The surface covered by this nanobody is a largely helical face of the B12-binding N-terminal domain of human methionine synthase, where methionines and other hydrophobic side chains lie alongside lysine and arginine. All structures and binding outcomes here are in silico predictions, not measurements.

Target sequence: QTDEWRNGPVEERLEYALVKGIEKHIIEDTEEARLNQKKYPRPLNIIEGPLMNGMKIVGDLFGAGKMFLPQVIKSARVMKKAVGHLIPFMEKEREETR

Starting nanobody: EVQLVESGGGLVQAGGSLRLFCAASGFTVSDRLIAWLRQAPGKRREWVAMIYVLDITGYADSVKDRFTISRDNAKNTVSLQMNSLKPEDTAIYFCAAEADEDDDDDDDYLHWGQGTQVTVSS

Co-folded model of the target and the binder:
């Protein structure tokens, strides 16, 4: 495995995986980000931060003609998988919030 | 059968507002990434706004703070509220949705509407 992007910070790995449509590590990386509560105190911070940033890059590449619709859909499915991992924790957070 | 139908387009003066609607049938809008795109004459189609689960949204920089994408689950529609319209917003606006199928699905992964024309006059 010569995946040099795996050596970068988790937020860069999440953005890269979204842009490239790579599902293999998305749950693992999303959980790593979730456990860093100092940087991401709430699961929503991960969604609104690196995950949405990745999808904005996808939209820009599509608009510029540098990415085609099949790749956009792959990216959307990676996003869905990451968000799906976070939803149970967000629901638990709501139940515990005063 | 999956269908997306756009409506609400028309002619409006600069500074005005329009609300576009995307009516979906054959799938539930709350479970998918839904996007508005637009294509101006002689230009490539560009991403305008997207809405995903939990009402999480993203916007192109050119429309940020002027456009609002939202979802009405009871009507199974997604809408785009467009405020402070400018002549450069003139385009055909398209609604698109990801296919919400399992990994082993062989169907098309994209659904498109036919588009609705928005014309902003100076």
């Amino acid at each position: 495995q010569t995946d040099e992007w795996r050596n970068g910070p988790v937020e860069e790995r999440l953005e890269y995986a979204l842009v490239k449509g790579i599902e293999k590590h998305i749950i693992e990386d999303t959980e790593e980000a979730r456990l860093n509560q100092k940087k991401y105190p709430r699961p929503l911070n991960i969604i609104e931060g690196p995950l949405m940033n990745g999808m904005k890059i996808v939209g820009d590449l599509f608009g510029a003609g540098k990415m085609f619709l099949p790749q956009v859909i792959k990216s959307a499915r990676v996003m869905k998988k990451a968000v799906g991992h976070l939803i149970p924790f967000m629901e638990k957070e709501r139940e515990e919030t005063r | 059968e999956v269908q997306l139908v756009e409506s609400g387009g028309g002619l409006v003066q600069a500074g005005g507002s329009l609300r576009l609607f995307c009516a979906a049938s054959g799938f539930t809008v709350s479970d998918r990434l839904i996007a508005w795109l637009r294509q101006a004459p002689g230009k490539r189609r560009e991403w305008v706004a997207m809405i995903y689960v939990l009402d999480i949204t993203g916007y192109a920089d050119s429309v940020k703070d002027r456009f609002t994408i939202s979802r009405d689950n009871a009507k199974n529609t997604v809408s785009l509220q467009m405020n402070s319209l400018k002549p450069e917003d003139t385009a055909i606006y398209f609604c698109a949705a990801e296919a919400d199928e399992d990994d082993d699905d062989d169907d098309d992964y994209l659904h498109w509407g036919q588009g609705t024309q928005v014309t902003v006059s100076s």

Residues are numbered sequentially along each chain, not by an antibody scheme. At the start, the binder's L33 in CDR1 meets target A76, and its framework W47 rests on target F62 and V72. In CDR2, V53 and I56 touch target V83 and M52, respectively, while Y109 and L110 in CDR3 cover target L69, P70 and I73. Each mutant is made from the parent sequence, the best design so far, and compared with it. Only predicted improvements are carried forward.

The first mutation is Y to I at position 109, where the tyrosine lies against target P70 and I73. It yields a binder predicted to grip the target about as firmly as the parent sequence. The pose shifts, but isoleucine touches the same residues, suggesting that this patch does not require an aromatic ring.

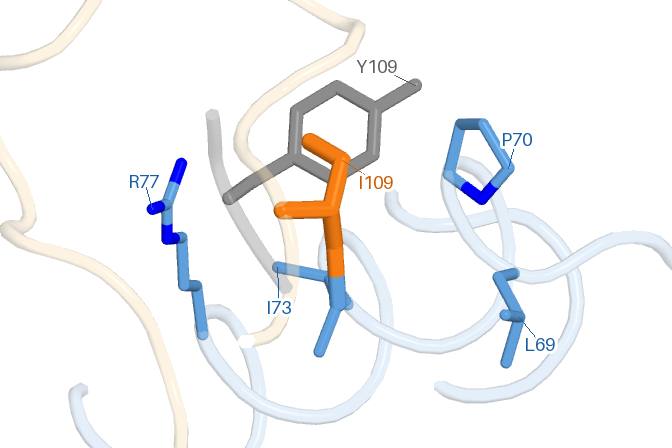
Y to I at position 109, with the old side chain gray, the new one orange, and target L69, P70, I73 and R77 blue. Only one of the repeated predictions is pictured each time, with dashes for its possible hydrogen bonds; the discussion ignores those that don't recur across predictions.

Next come Y to Q at position 52 in CDR2 and A to Y at position 99 in CDR3, whose original residues graze target A76 and R77, respectively. This form is expected to grip about as tightly as the parent. In a shifted pose, Q52 meets target M79 and the Y99 backbone hydrogen-bonds to target R77. Binder Y109 leaves target P70 and I73, which may cancel those gains.

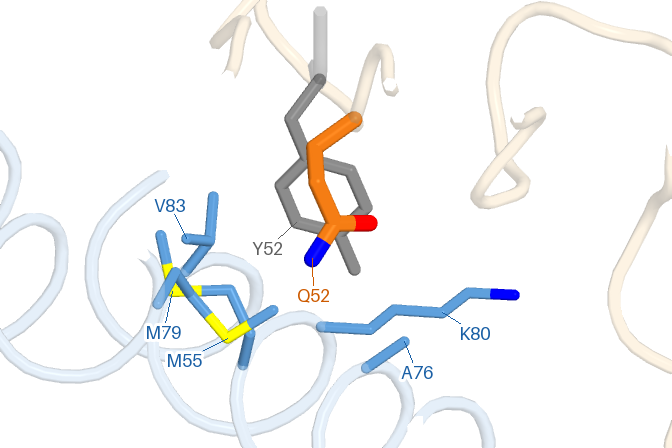
Y to Q at position 52, with target M55, A76, M79, K80 and V83.

Another mutant pairs Y to W at position 52, beside target A76, with D to E at position 100, a CDR3 site lacking steady contact. It is modelled as roughly equivalent to the parent. The larger indole reaches target M55, A76 and M79, and E100 brushes target R77. The added contacts bring no evident benefit.

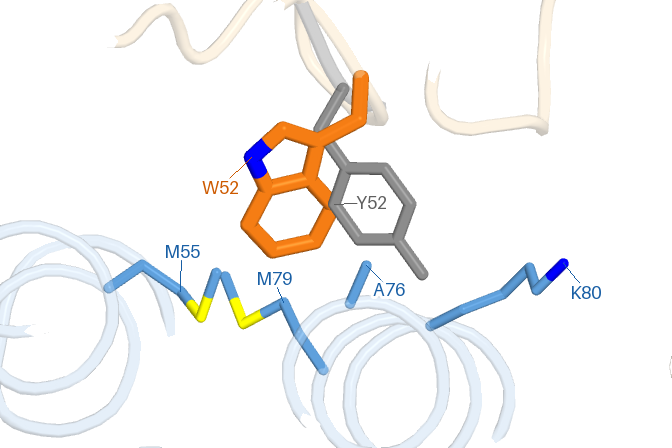
Y to W at position 52, with the parent overlaid on the new pose and target M55, A76, M79 and K80.

D to E at position 100 is then combined with Y to Q at position 109, replacing the ring on target P70 and I73 with a polar amide. Set against the parent, its predicted binding is essentially indistinguishable. No reliable pose emerges, so the new contacts cannot be described.

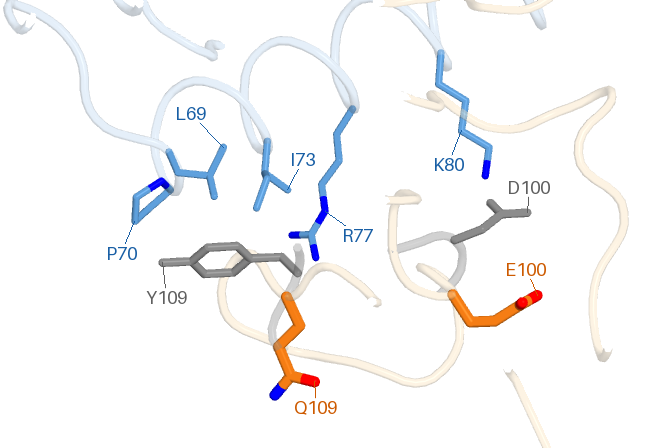
Y to Q at position 109 and D to E at position 100, with target L69, P70, I73, R77 and K80.

D to W at position 31 in CDR1 and M to L at position 50 in CDR2 alter residues that lightly touch target K80 and M55, respectively. The computed verdict is little change in binding. W31 reaches target I87 and hydrogen-bonds through its backbone to target K80, while L50 has no steady partner. The pose shifts and binder Y109 loses its packing, perhaps trading one contact patch for another.

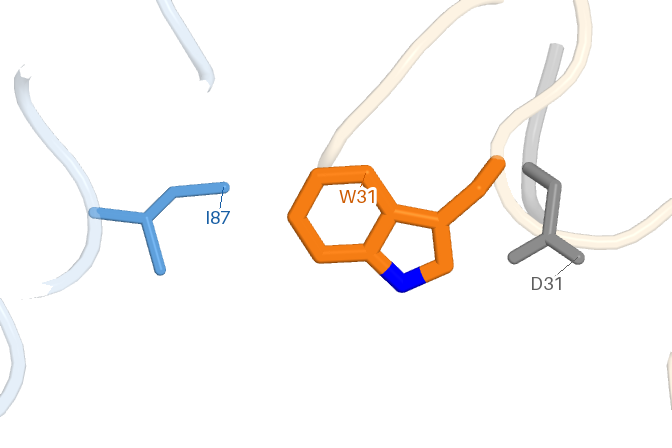
D to W at position 31, with target I87.

In CDR2, Y to H at position 52 accompanies L to F at position 54, where the old residues skim target A76 and M90, respectively. Predicted engagement persists about unchanged. H52 hydrogen-bonds to the backbone of target A76, and F54 settles among target I47, V83, I87 and M90. The ring suits this nonpolar patch, but the shifted pose sacrifices some CDR3 packing, possibly offsetting it.

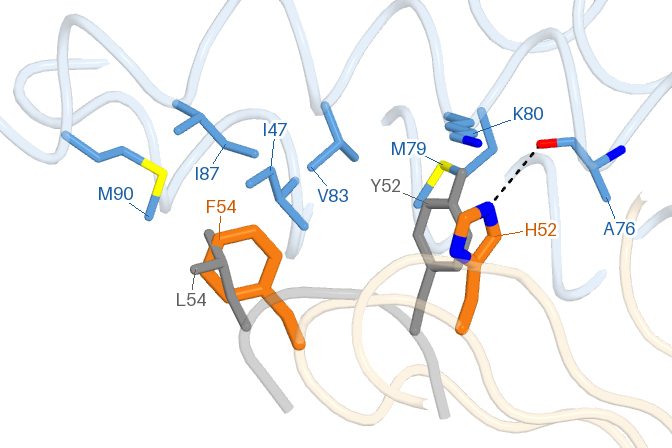
Y to H at position 52 and L to F at position 54, with target I47, A76, K80, V83, I87 and M90.

Y to G at both positions 52 and 109 removes the rings near target A76 and on target P70 and I73. The resulting binder is predicted to hold about as firmly as the parent. Its pose is uncertain, so it only tentatively suggests that neither ring contributes much in this background.

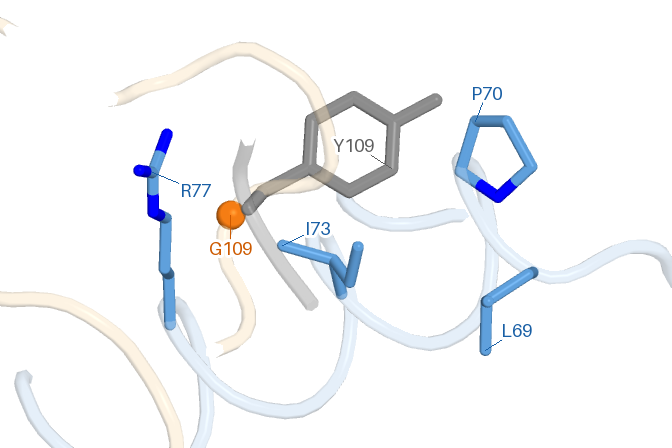
Y to G at position 109, with target L69, P70, I73 and R77.

G to N at position 58 adds a side chain at a CDR2 site with no steady target contact. This form is predicted to grip more tightly, and it becomes the parent sequence. N58 only grazes target M55, but the pose shifts, bringing framework L37 onto target L69 and binder Y109 onto target K74. The benefit may therefore come from reseating the binder.

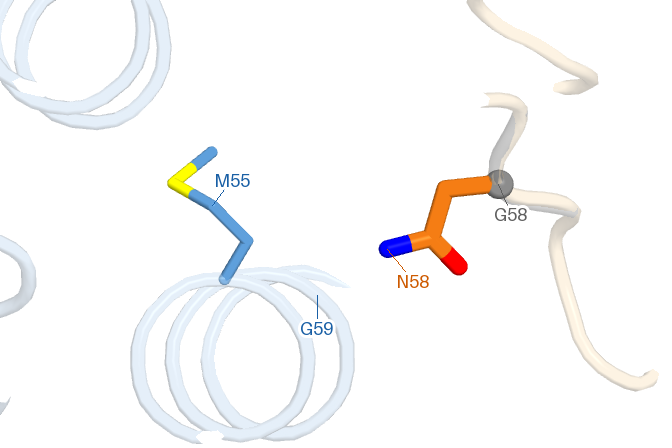
G to N at position 58, with the parent overlaid on the new pose and target M55 and G59.

Y to L at position 109 replaces a ring that now spans target P70, I73 and K74. The mutant is modelled as comparable to the parent. Leucine keeps these contacts, again suggesting that an aliphatic side chain can serve here.

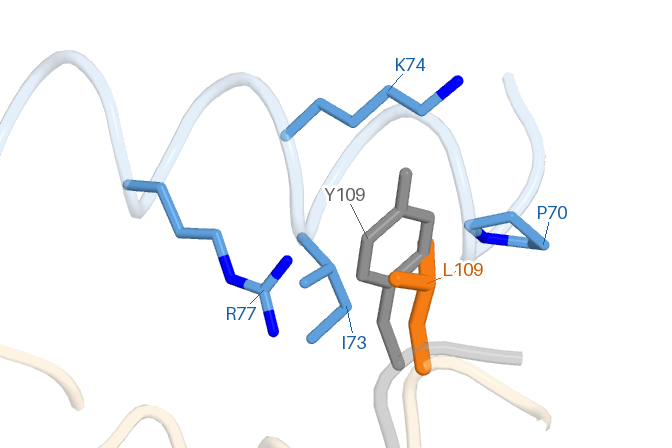
Y to L at position 109, with target P70, I73, K74 and R77.

The next mutant has L to F at position 33, which contacts target I73 and A76, and Y to G at position 52, which now rests on target M55. Against the parent, its predicted binding is inferior. Without a dependable pose, crowding by phenylalanine cannot be distinguished from lost packing or added flexibility at the glycine.

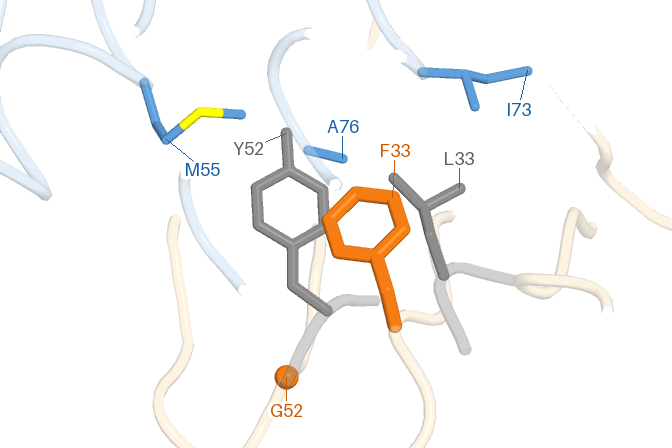
L to F at position 33 and Y to G at position 52, with target M55, I73 and A76.

L to F at position 33 returns with Y to E at position 109, placing a charge where the ring covers target P70, I73 and K74. The computed verdict is essentially unchanged binding. F33 retains target I73 and A76 and adds V72, whereas E109 makes no lasting contact. Phenylalanine can evidently fit, which casts some suspicion on the glycine in the previous mutant.

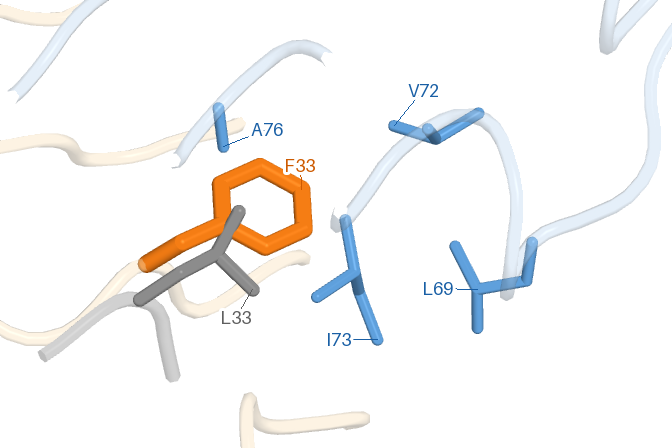
L to F at position 33, with target L69, V72, I73 and A76.

L to I at position 33 changes the branching next to target I73 and A76, while D to V at position 107 alters a CDR3 residue grazing target P70. Predicted engagement stays about the same. I33 touches target A76 and K80, and V107 finds no steady partner. Position 33 appears to accept several hydrophobic shapes.

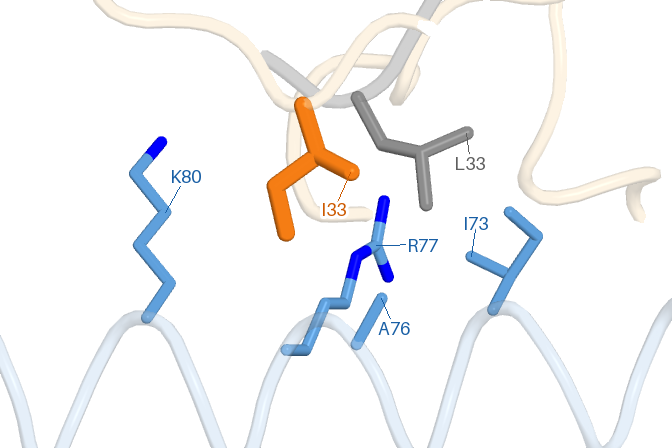
L to I at position 33, with target I73, A76, R77 and K80.

Y to L at position 52, on target M55, comes with L to A at position 110, on target L69 and I73. Together they yield a binder predicted to grip more firmly, and both enter the parent sequence. L52 keeps its partner, A110 only brushes its former ones, and binder L33 gains target V72. Smaller side chains might let the surfaces settle, but the contacts give no clear explanation, and neither mutation can be credited alone.

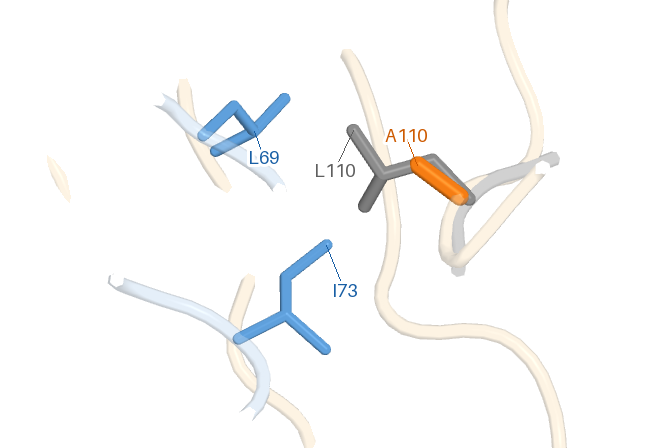
L to A at position 110, with target L69 and I73.

I to R at position 56 changes the CDR2 residue lying against target M52. This form is predicted to grip far less tightly. It has no trustworthy pose, but a plausible reason is that a long, charged side chain is costly to place against a nonpolar methionine.

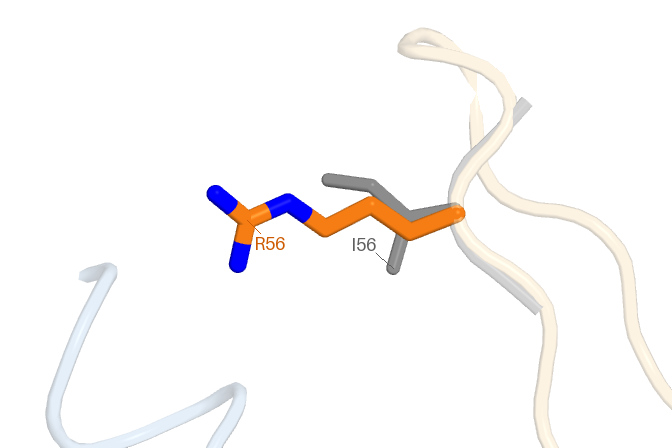
I to R at position 56, with the parent overlaid on the new pose.

I to R at position 56 is then joined by L to G at position 52, altering the contacts with target M52 and M55 together. The mutant is modelled as a severely compromised binder, again without a settled pose. Since arginine alone produces a large predicted loss, the glycine need not be responsible, though it provides no rescue.

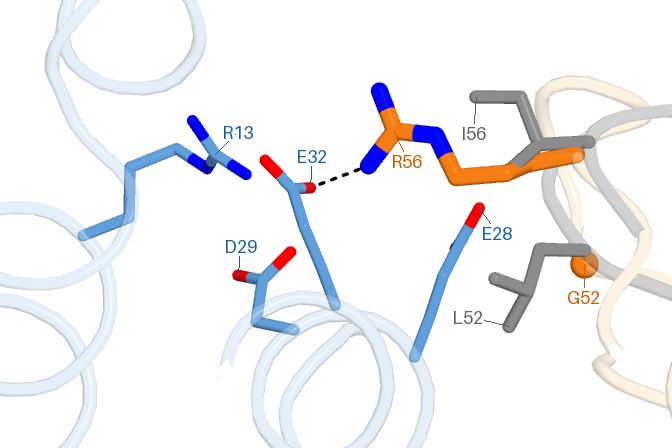
I to R at position 56 and L to G at position 52, with the parent overlaid on the new pose and target R13, E28, D29 and E32.

In CDR3, E to Q at position 98 accompanies Y to D at position 109. E98 touches target I73 and forms salt bridges with target R77 and K80, while Y109 covers target P70, I73 and K74. Compared with the parent, predicted binding is inferior. Neutral Q98 keeps the packing but loses the bridges, and D109 only skims target I73 and R77. Binder D107 gains a bridge to target R77, apparently without compensating. Because other replacements at 109 are tolerated, the lost charge at 98 is the likelier cause, although it is not tested alone.

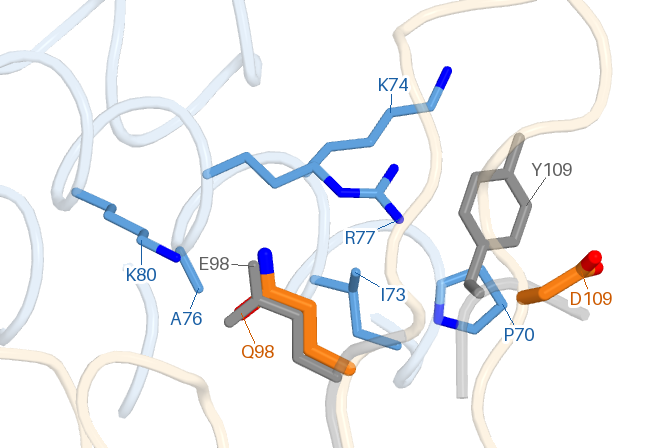
E to Q at position 98 and Y to D at position 109, with target P70, I73, K74, R77 and K80.

I to D at position 56, against target M52, is paired with A to E at position 99, whose backbone hydrogen-bonds to target R77. The computed verdict is greatly reduced binding, and the pose is unresolved. Together with the arginine result, this suggests that position 56 tolerates neither charge, though E99 may share the blame.

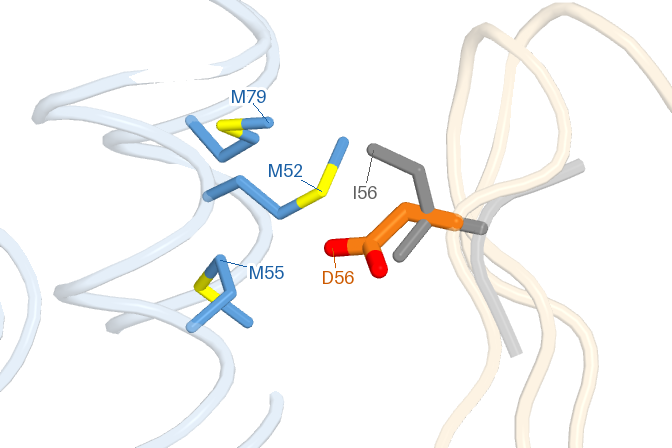
I to D at position 56, with target M52, M55 and M79.

D to G at position 31 removes a side chain near target K80, and L to Y at position 52 restores the original residue beside target M55. Predicted engagement intensifies greatly, and both mutations join the parent sequence. G31 still only grazes target K80, while Y52 spans target M55 and M79 and binder M50 gains target F62. An aromatic ring suits methionine surfaces, and glycine may let CDR1 relax, but their contributions cannot be separated.

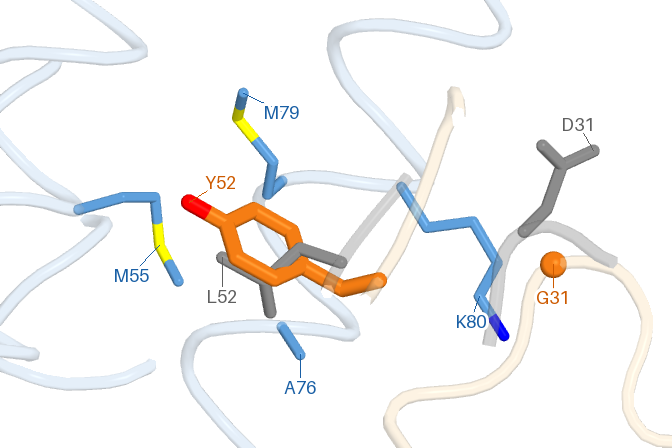
L to Y at position 52 and D to G at position 31, with target M55, A76, M79 and K80.

E to W at position 101 and D to V at position 108 replace acidic CDR3 residues with hydrophobic ones. E101 lies against target R77, close to the like charge of target E23, and D108 brushes target P70. The resulting binder is predicted to grip far less firmly. W101 stays on target R77 and V108 covers target P70, I73 and K74, but binder W47 loses target G59 and G63, and binder M50 loses target F62. Local gains may thus disturb packing elsewhere, and removing negative charge near a basic surface may add to the cost.

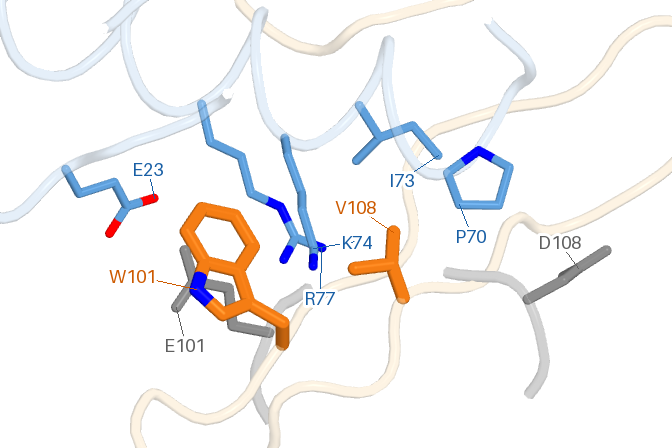
D to V at position 108 and E to W at position 101, with the parent overlaid on the new pose and target E23, P70, I73, K74 and R77.

The best design overall carries D to G at position 31, G to N at position 58 and L to A at position 110. It is predicted to bind far better than the starting nanobody, with a confidently modelled interface.

Final sequence: EVQLVESGGGLVQAGGSLRLFCAASGFTVSGRLIAWLRQAPGKRREWVAMIYVLDITNYADSVKDRFTISRDNAKNTVSLQMNSLKPEDTAIYFCAAEADEDDDDDDDYAHWGQGTQVTVSS

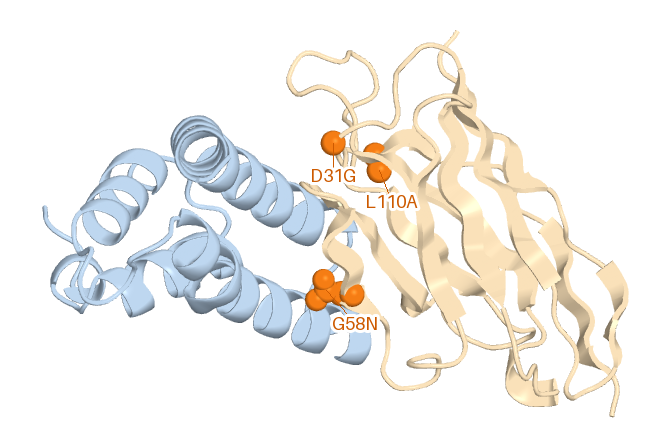
The final complex, with the target pale blue, the binder pale orange and side chains that differ from the start as orange spheres.

For this target, the predictions favor broad hydrophobic coverage supported by acidic residues facing its basic side chains. Binder L37, W47 and M50 gather around target F62, and binder W112 covers target L69. In CDR2, Y52 lies across target M55 and M79, V53 and L54 meet target V83, and N58 hydrogen-bonds to the backbone of target M55. In CDR3, E98 pairs with target R77 and K80, while E101 and the A99 backbone also engage that arginine.

The favored combination has tyrosine at 52, asparagine at 58 and small residues at 31 and 110, although only the asparagine's benefit is isolated. Position 33 accepts several hydrophobic side chains, and 109 is fairly permissive. Isoleucine is best kept at 56, even though it is not among the final pose's main contacts. The predictions argue against a charge there and, less directly, against neutralizing E98 or making 101 and 108 hydrophobic together. They give little reason to add bulk for a new contact when existing packing is lost in exchange.